We started from a 94-residue minibinder, modelled with its third and fourth helices lying against the target, a SnoaL-like domain-containing protein from Actinomycetes.

Starting binder: MKLTREEAEELLRRASERAVEVLARVSGKSEEEVREILREFEVFGQTKEADGKTPFFSPAFVNVARKAPEEHVTEWLIDLYYIRLAGYLSKKKR

Target: MGLEKNAAKVIDQLWARIAAHDWAKLGELLAPELVVEWPVSAERIEGPRNFVAVNSEYPEGWSIRVLRIVPAPDGETVVSEVEVPHEELGDFRAVSFWTVRDGLVVAAREYWTSTGADPVPEWRTPYTSRVAPE

Every structure and every shift in binding described here was computed, and none was measured.

On the binder's helix 4, Trp76 rested against the target's Pro32 and Leu104 and hydrogen-bonded to the backbone of its Leu30. Further along, Leu80 covered target Gly27 and Pro48, Asp79 and Tyr82 leaned on target Arg49, Ile83 met target Trp23 and Val52, and Arg84 reached target Ala24.

From helix 3, the binder's Ala60, Phe61 and Val64 touched the target's Leu104, Glu28 and Pro32 respectively, while Lys67 formed a salt bridge with target Asp102. Earlier in the binder chain, Phe41 on helix 2 lay against target Ala24, and Val43 in the following loop against target Glu28. Each variant was compared with the incumbent, the best design up to that point, and all changes were made in the binder.

## Variant 1: E42A

We began with E42A, which left predicted binding essentially unchanged. In the binder's loop, Glu42 had only grazed the target's Lys25 and Glu28, and alanine made no lasting contact. Apparently this glutamate had contributed little, despite its charged neighbours. The starting design remained the incumbent.

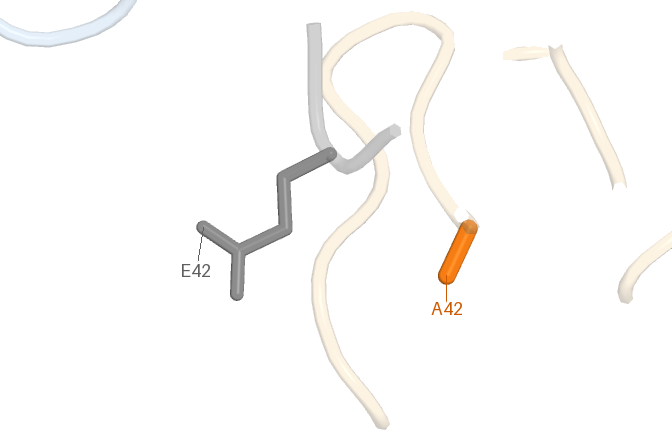
E42A is shown with the old binder laid onto the new pose, the old side chain gray and the new one orange; target residues, blue in close-ups, are too distant to appear here. Here and below, any dashes link polar atoms that lie close in one sampled model; the text counts only contacts that most of the models share.

## Variant 2: E42D and D79E

With E42D and D79E together, the modelled interaction got weaker, and neither change was kept. Glu42 had skimmed target Lys25 and Glu28, and Asp79 on helix 4 had rested on target Arg49, but the variant could not be placed reliably on the target. Both changes preserved charge, which suggested that side-chain length mattered at one position or both.

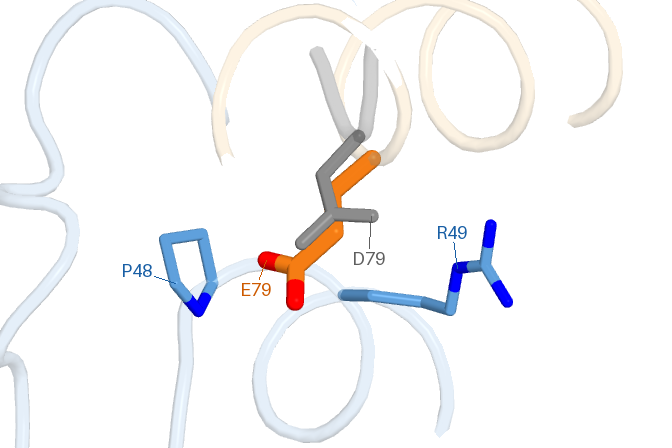
D79E is shown beside the target's Pro48 and Arg49.

## Variant 3: F41E and F44E

Next came F41E with F44E, and predicted binding was improved. Glu41 gave up the contact that Phe41 had made with target Ala24. In the loop, where Phe44 had found no regular partner, Glu44 made a backbone hydrogen bond to target Glu28.

A backbone bond does not require a particular side chain, so the glutamates may have helped by letting the loop settle differently. Their contributions could not be separated, and both went into the new incumbent.

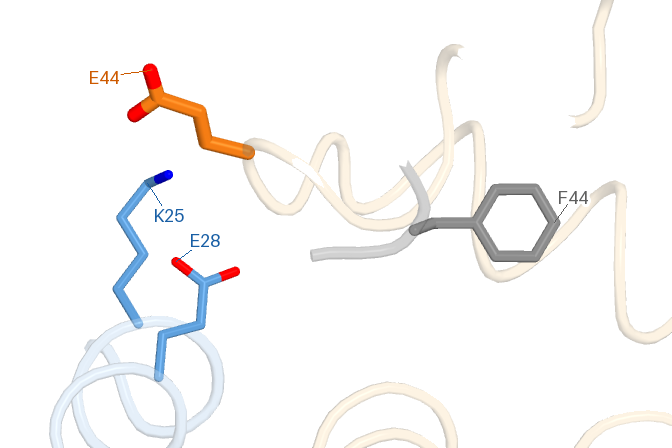
F44E is shown with the target's Lys25 and Glu28, the old binder laid onto the new pose.

## Variant 4: I83W

The single change I83W sharply reduced predicted binding. Ile83 on helix 4 had fitted against the target's Trp23 and Val52, whereas the tryptophan variant had no dependable bound arrangement. A hydrophobic patch has a shape as well as a chemistry, and the indole ring was probably too large for this one. Isoleucine stayed.

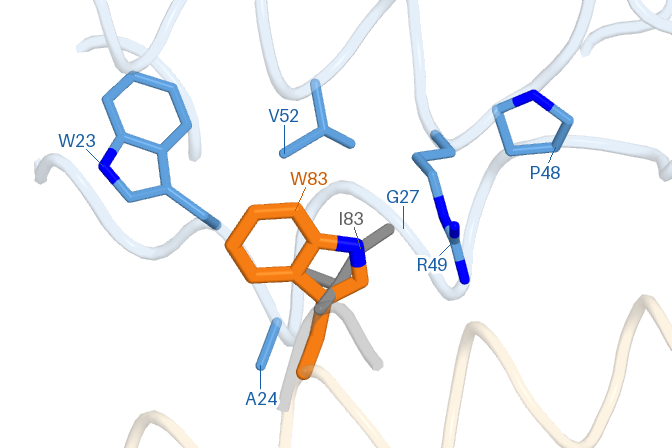
I83W appears among the target's Trp23, Ala24, Gly27, Pro48, Arg49 and Val52.

## Variant 5: A60L

On helix 3, A60L made the modelled interaction much weaker. Ala60 had sat against target Leu104, and with leucine the binder's position became uncertain. If a methyl group already reached the target, there was likely little room for a longer, branched side chain. The incumbent stood.

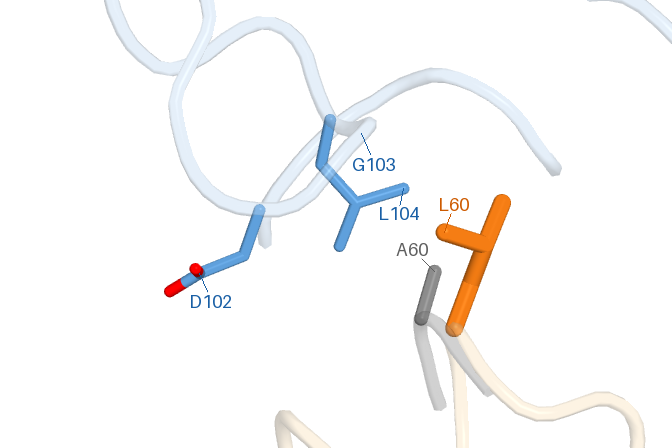
A60L is shown with the target's Asp102, Gly103 and Leu104.

## Variant 6: A60S and H72T

Pairing A60S with H72T strengthened the modelled interaction. Ser60 retained alanine's contact with target Leu104 and added a hydrogen bond to the backbone of target Asp102. On helix 4, His72 had rested on target Pro32, which Thr72 only brushed in this model.

Serine offers a hydroxyl with little extra bulk, so it plausibly suited a site that had accepted alanine but not leucine. Thr72 may also have contributed, since neither change was tried alone. Both were carried forward.

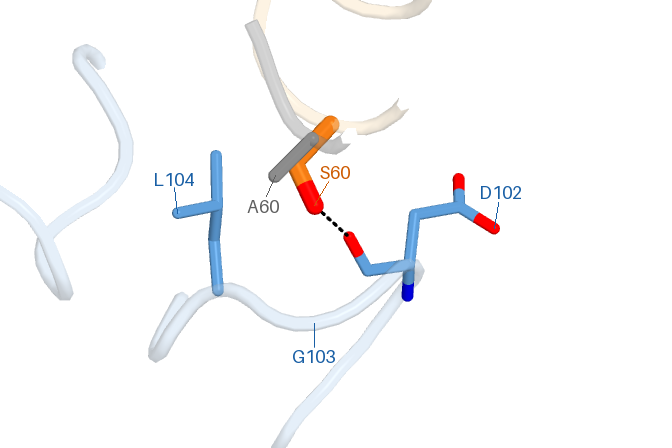
A60S appears alongside the target's Asp102, Gly103 and Leu104.

## Variant 7: W76M

After W76M, predicted binding was greatly reduced. In the incumbent, Trp76 lay across the target's Ala31, Pro32 and Leu104 while hydrogen-bonding to the backbone of Leu30. The methionine variant gave no trustworthy placement and was set aside. Methionine is hydrophobic but has neither a broad ring nor a side-chain hydrogen-bond donor, so hydrophobicity alone seemed insufficient here.

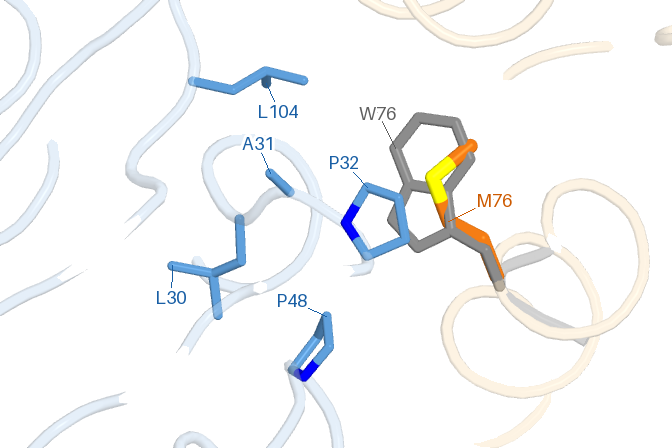
W76M is shown with the target's Leu30, Ala31, Pro32, Pro48 and Leu104, the variant laid onto the earlier design's pose.

## Variant 8: R84A

Further along helix 4, R84A greatly improved predicted binding. Arg84 had pressed against target Ala24, which Ala84 scarcely reached. The new contacts appeared elsewhere, as the binder's Phe61 and Leu80 both settled against target Glu28.

A reasonable reading was that the long arginine had held the surfaces apart, and that trimming it let other residues seat more closely. A side chain can touch the target and still be in the way. This variant became the incumbent.

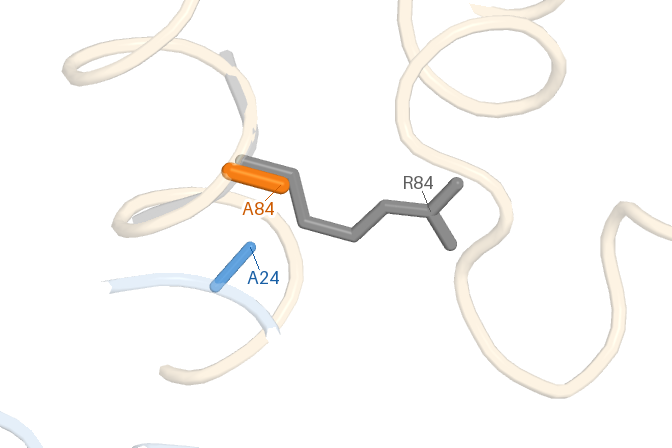
R84A is shown next to the target's Ala24.

## Variant 9: E41S and A84T

E41S combined with A84T gave a far weaker modelled interaction. Glu41 had lightly touched target Ala24 and Lys25, and Ser41 made a backbone hydrogen bond to that lysine. Thr84 met target Ala24 more fully than alanine had. Elsewhere, Trp76 gained contact with target Ala31, but Leu80 lost target Glu28.

Renewed bulk at position 84 may have disturbed the seating of helix 4, although the serine could not be ruled out. Neither change was adopted.

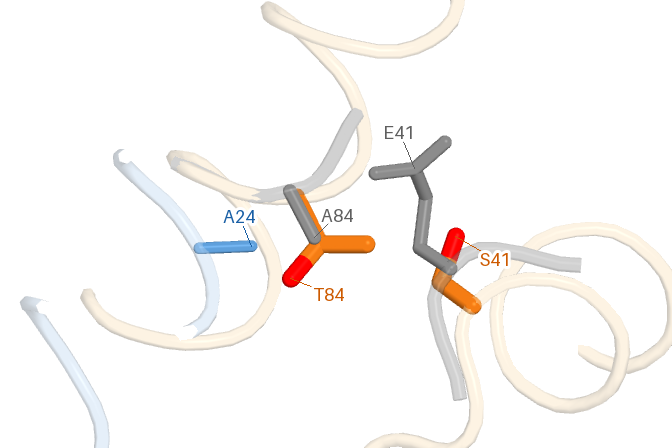
E41S and A84T are shown with the target's Ala24.

## Variant 10: E41L and W76R

When E41L was joined by W76R, predicted binding fell steeply, and the incumbent held. Glu41 had been only marginally in touch with target Ala24 and Lys25, whereas Trp76 had engaged target Leu30, Pro32 and Leu104. No reliable complex emerged for the variant. Arginine can donate hydrogen bonds, but its charge probably suited that nonpolar surface poorly; the share due to Leu41 remained unknown.

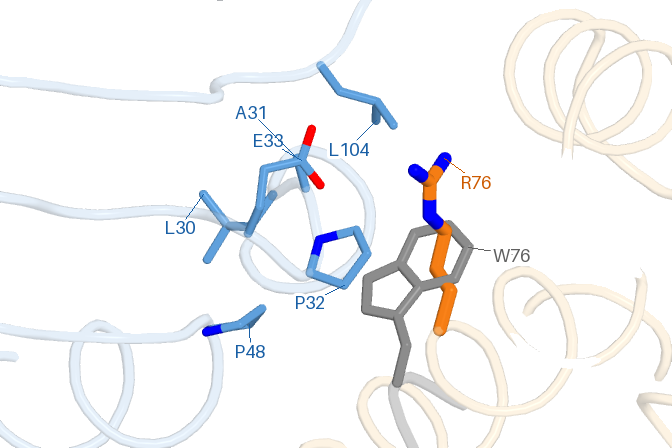
W76R appears with the target's Leu30, Ala31, Pro32, Glu33, Pro48 and Leu104.

## Variant 11: W76Q and I83G

Two changes on helix 4, W76Q and I83G, left the modelled interaction much weaker. They removed the ring that had lain on target Pro32 and Leu104, along with the isoleucine that by now touched target Trp23, Pro48, Arg49 and Val52. The variant's position could not be established, and it was dropped. Either loss of nonpolar surface might have been responsible, and glycine also tends to destabilize helices.

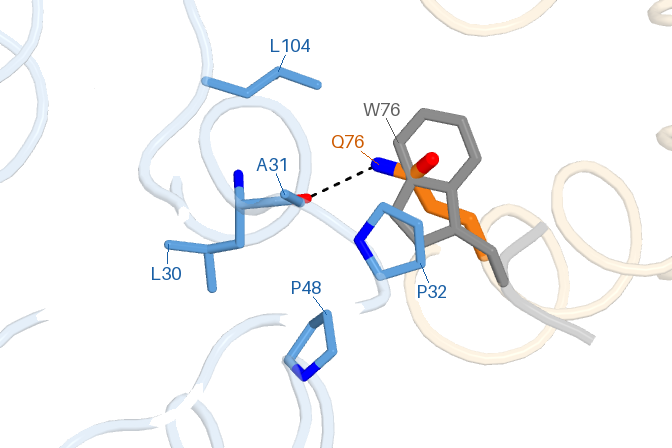
W76Q is shown among the target's Leu30, Ala31, Pro32, Pro48 and Leu104.

## Variant 12: E44K and W76V

The pair E44K and W76V strongly reduced predicted binding. Glu44 had lain against target Glu28, making its backbone hydrogen bond despite the nearby like charge, so lysine might have offered an electrostatic advantage. Valine, however, lacked both Trp76's reach across target Pro32 and Leu104 and its donor for the Leu30 backbone. With no credible bound arrangement, any benefit from lysine was impossible to see, and both changes were left behind.

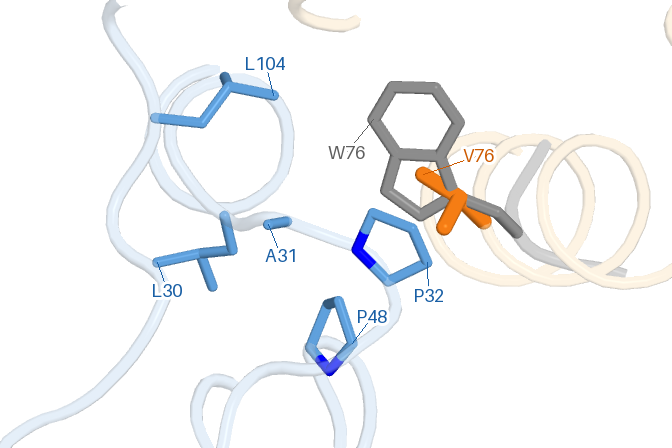
W76V is shown with the target's Leu30, Ala31, Pro32, Pro48 and Leu104, the variant superimposed on the earlier design's pose.

## Variant 13: E41D and L80M

With E41D and L80M, the modelled interaction weakened substantially. Asp41 replaced glutamate's glancing contacts with a backbone hydrogen bond to target Lys25, and Trp76 picked up target Ala31. But where Leu80 had spanned the target's Gly27, Glu28 and Pro48, Met80 touched only Glu28.

A glycine leaves space on a helix surface, and branched leucine may have filled it better than methionine did. That remained an inference, because position 41 had changed too. The incumbent was retained.

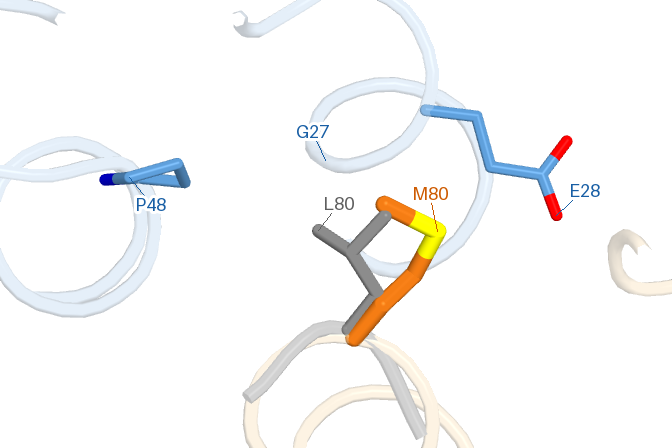
L80M appears beside the target's Gly27, Glu28 and Pro48.

## Variant 14: I83Y and A84W

Introducing I83Y and A84W reduced predicted binding by a wide margin. Tyr83 kept target Arg49 and Val52, added Ala24 and hydrogen-bonded to the Arg49 backbone, but lost isoleucine's contacts with Trp23 and Pro48. Trp84 extended well beyond alanine's reach, covering target Ala24, Lys25 and Glu28 and hydrogen-bonding to Glu28.

Meanwhile, the binder's loop lost its backbone hydrogen bonds from Glu42 to target Lys25 and from Glu44 to target Glu28, and the latter two charges moved apart. The large rings seemed to have made their contacts at the expense of the existing fit. Neither was kept.

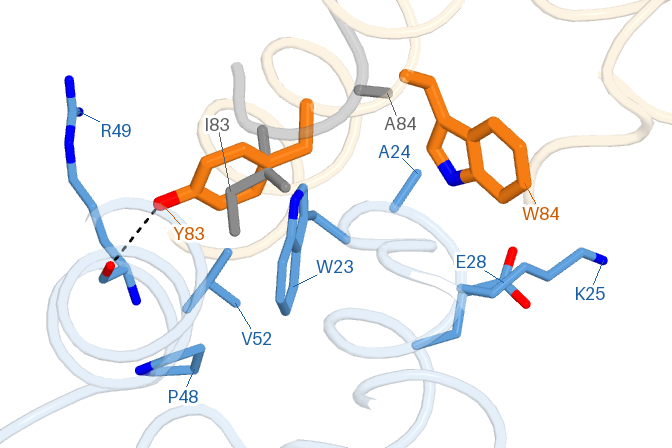
I83Y and A84W are shown with the target's Trp23, Ala24, Lys25, Glu28, Pro48, Arg49 and Val52.

## Variant 15: F61L

Back on helix 3, F61L produced a much weaker modelled interaction. Phe61 had lain against target Glu28, which Leu61 hardly reached. Leu80 also lost its contact with that glutamate, although Trp76 gained target Ala31. Glutamate has a nonpolar stem beneath its charged tip, and the phenyl ring probably covered it in a way leucine could not. Phenylalanine was retained.

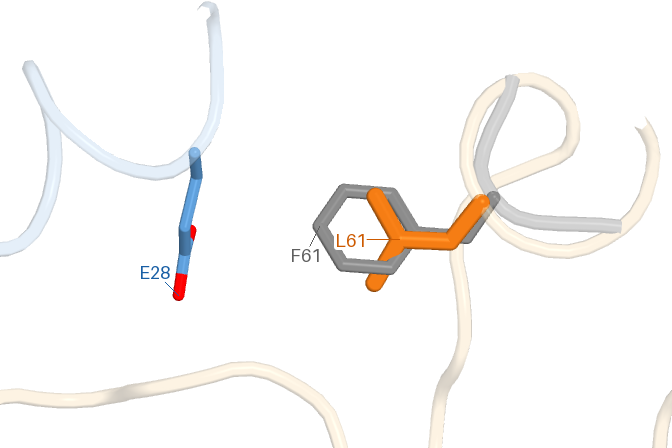
F61L is shown beside the target's Glu28.

## Variant 16: L80K and A84V

For L80K with A84V, predicted binding was heavily reduced. Lys80 hydrogen-bonded to the backbone of target Gly27 and Leu30, in place of leucine's close fit against Gly27, Glu28 and Pro48. Val84 bore on target Ala24 more than alanine had.

The new bonds may not have repaid the cost of taking a charged group away from water, and valine may have crowded position 84. These possibilities could not be separated, and the incumbent remained.

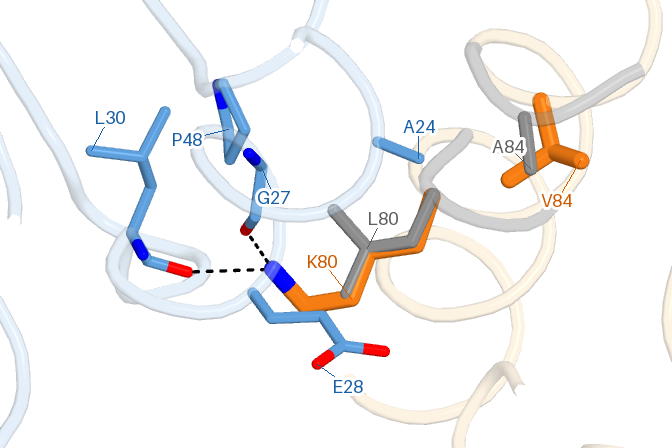
L80K and A84V appear with the target's Ala24, Gly27, Glu28, Leu30 and Pro48.

## Variant 17: W76Q

On its own, W76Q made the modelled interaction far weaker. Where tryptophan had bonded to target Leu30 and rested on Pro32 and Leu104, glutamine yielded no reliable placement, even with Ile83 intact. Glutamine offered a donor without a large hydrophobic surface, while methionine had offered hydrophobicity without a donor. The site appeared to need the combination found in tryptophan, which stayed.

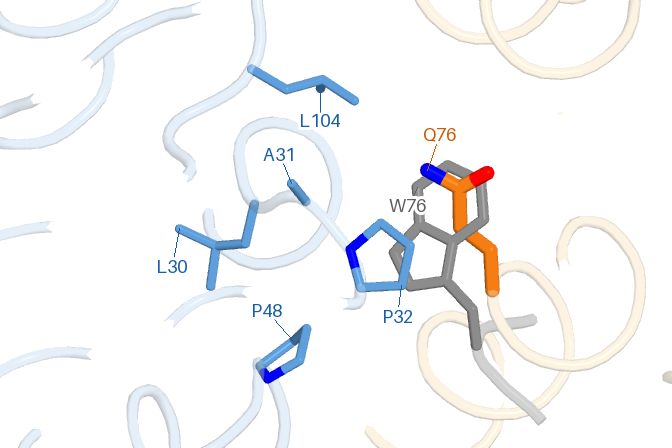
W76Q appears alongside the target's Leu30, Ala31, Pro32, Pro48 and Leu104.

## Variant 18: E42D

With E42D alone, predicted binding was effectively unchanged. Asp42 preserved Glu42's backbone hydrogen bond to target Lys25 and added a salt bridge with it, while Leu80 lost contact with target Glu28. The effects may have cancelled, or both may have been small. The incumbent kept Glu42. This result also pointed toward D79E as the cause of the earlier paired loss, although the surrounding design had changed since then.

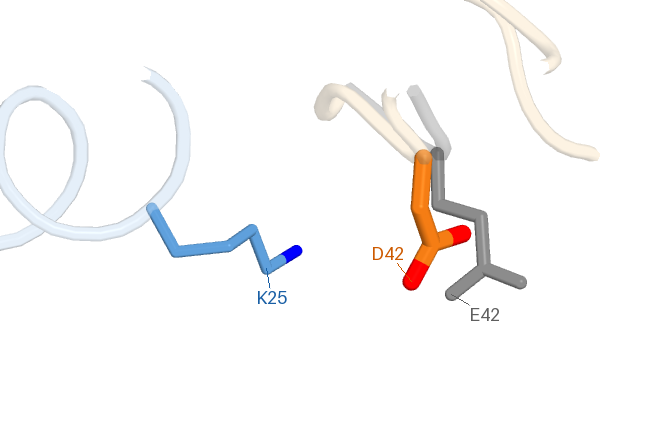
E42D is shown next to the target's Lys25.

## The resulting design and what the target favored

The best design overall was variant 8, which carried F41E, F44E, A60S, H72T and R84A. Its predicted binding was greatly improved over the start, and its interface was modelled with confidence.

Final binder: MKLTREEAEELLRRASERAVEVLARVSGKSEEEVREILREEEVEGQTKEADGKTPFFSPSFVNVARKAPEETVTEWLIDLYYIALAGYLSKKKR

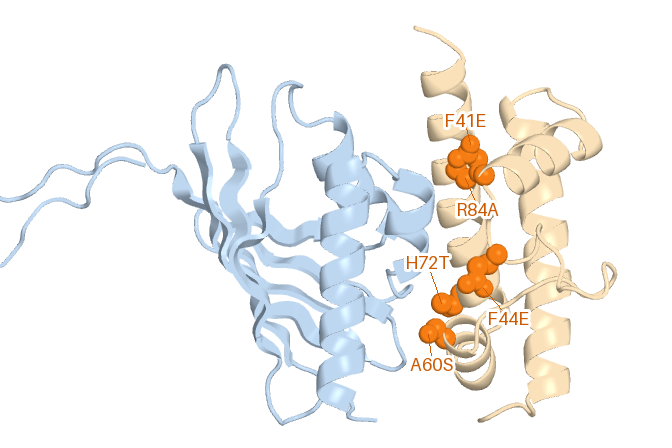
The whole final complex is shown with the target pale blue, the binder pale orange and the side chains that differ from the start as orange spheres.

So what did this target want from a binder? The predictions favored a closely fitted hydrophobic core: tryptophan at binder position 76, covering target Pro32 and Leu104 and bonding to the Leu30 backbone; isoleucine at 83, against target Trp23, Pro48, Arg49 and Val52; and phenylalanine at 61, over target Glu28. Single changes supported each of these. Leucine at 80, over target Gly27, Glu28 and Pro48, was also favored, though only on the evidence of paired changes.

Beside that core, the predictions preferred small side chains, with alanine at 84 and, less certainly, serine at 60 reaching the backbone of target Asp102. The favored design also had salt bridges from Lys67 to target Asp102 and from Asp79 to target Arg49, and backbone hydrogen bonds from loop positions 42 and 44 to target Lys25 and Glu28. Val64 and Thr72 lay on target Pro32, and Tyr82 on target Arg49, though their individual contributions were untested.

The predictions argued against replacing Trp76, shrinking Phe61, adding much bulk at 60, 83 or 84, and probably putting methionine or lysine at 80. Several variants gained hydrogen bonds and still lost predicted binding, so an extra polar contact appeared useful only when the surrounding fit was preserved.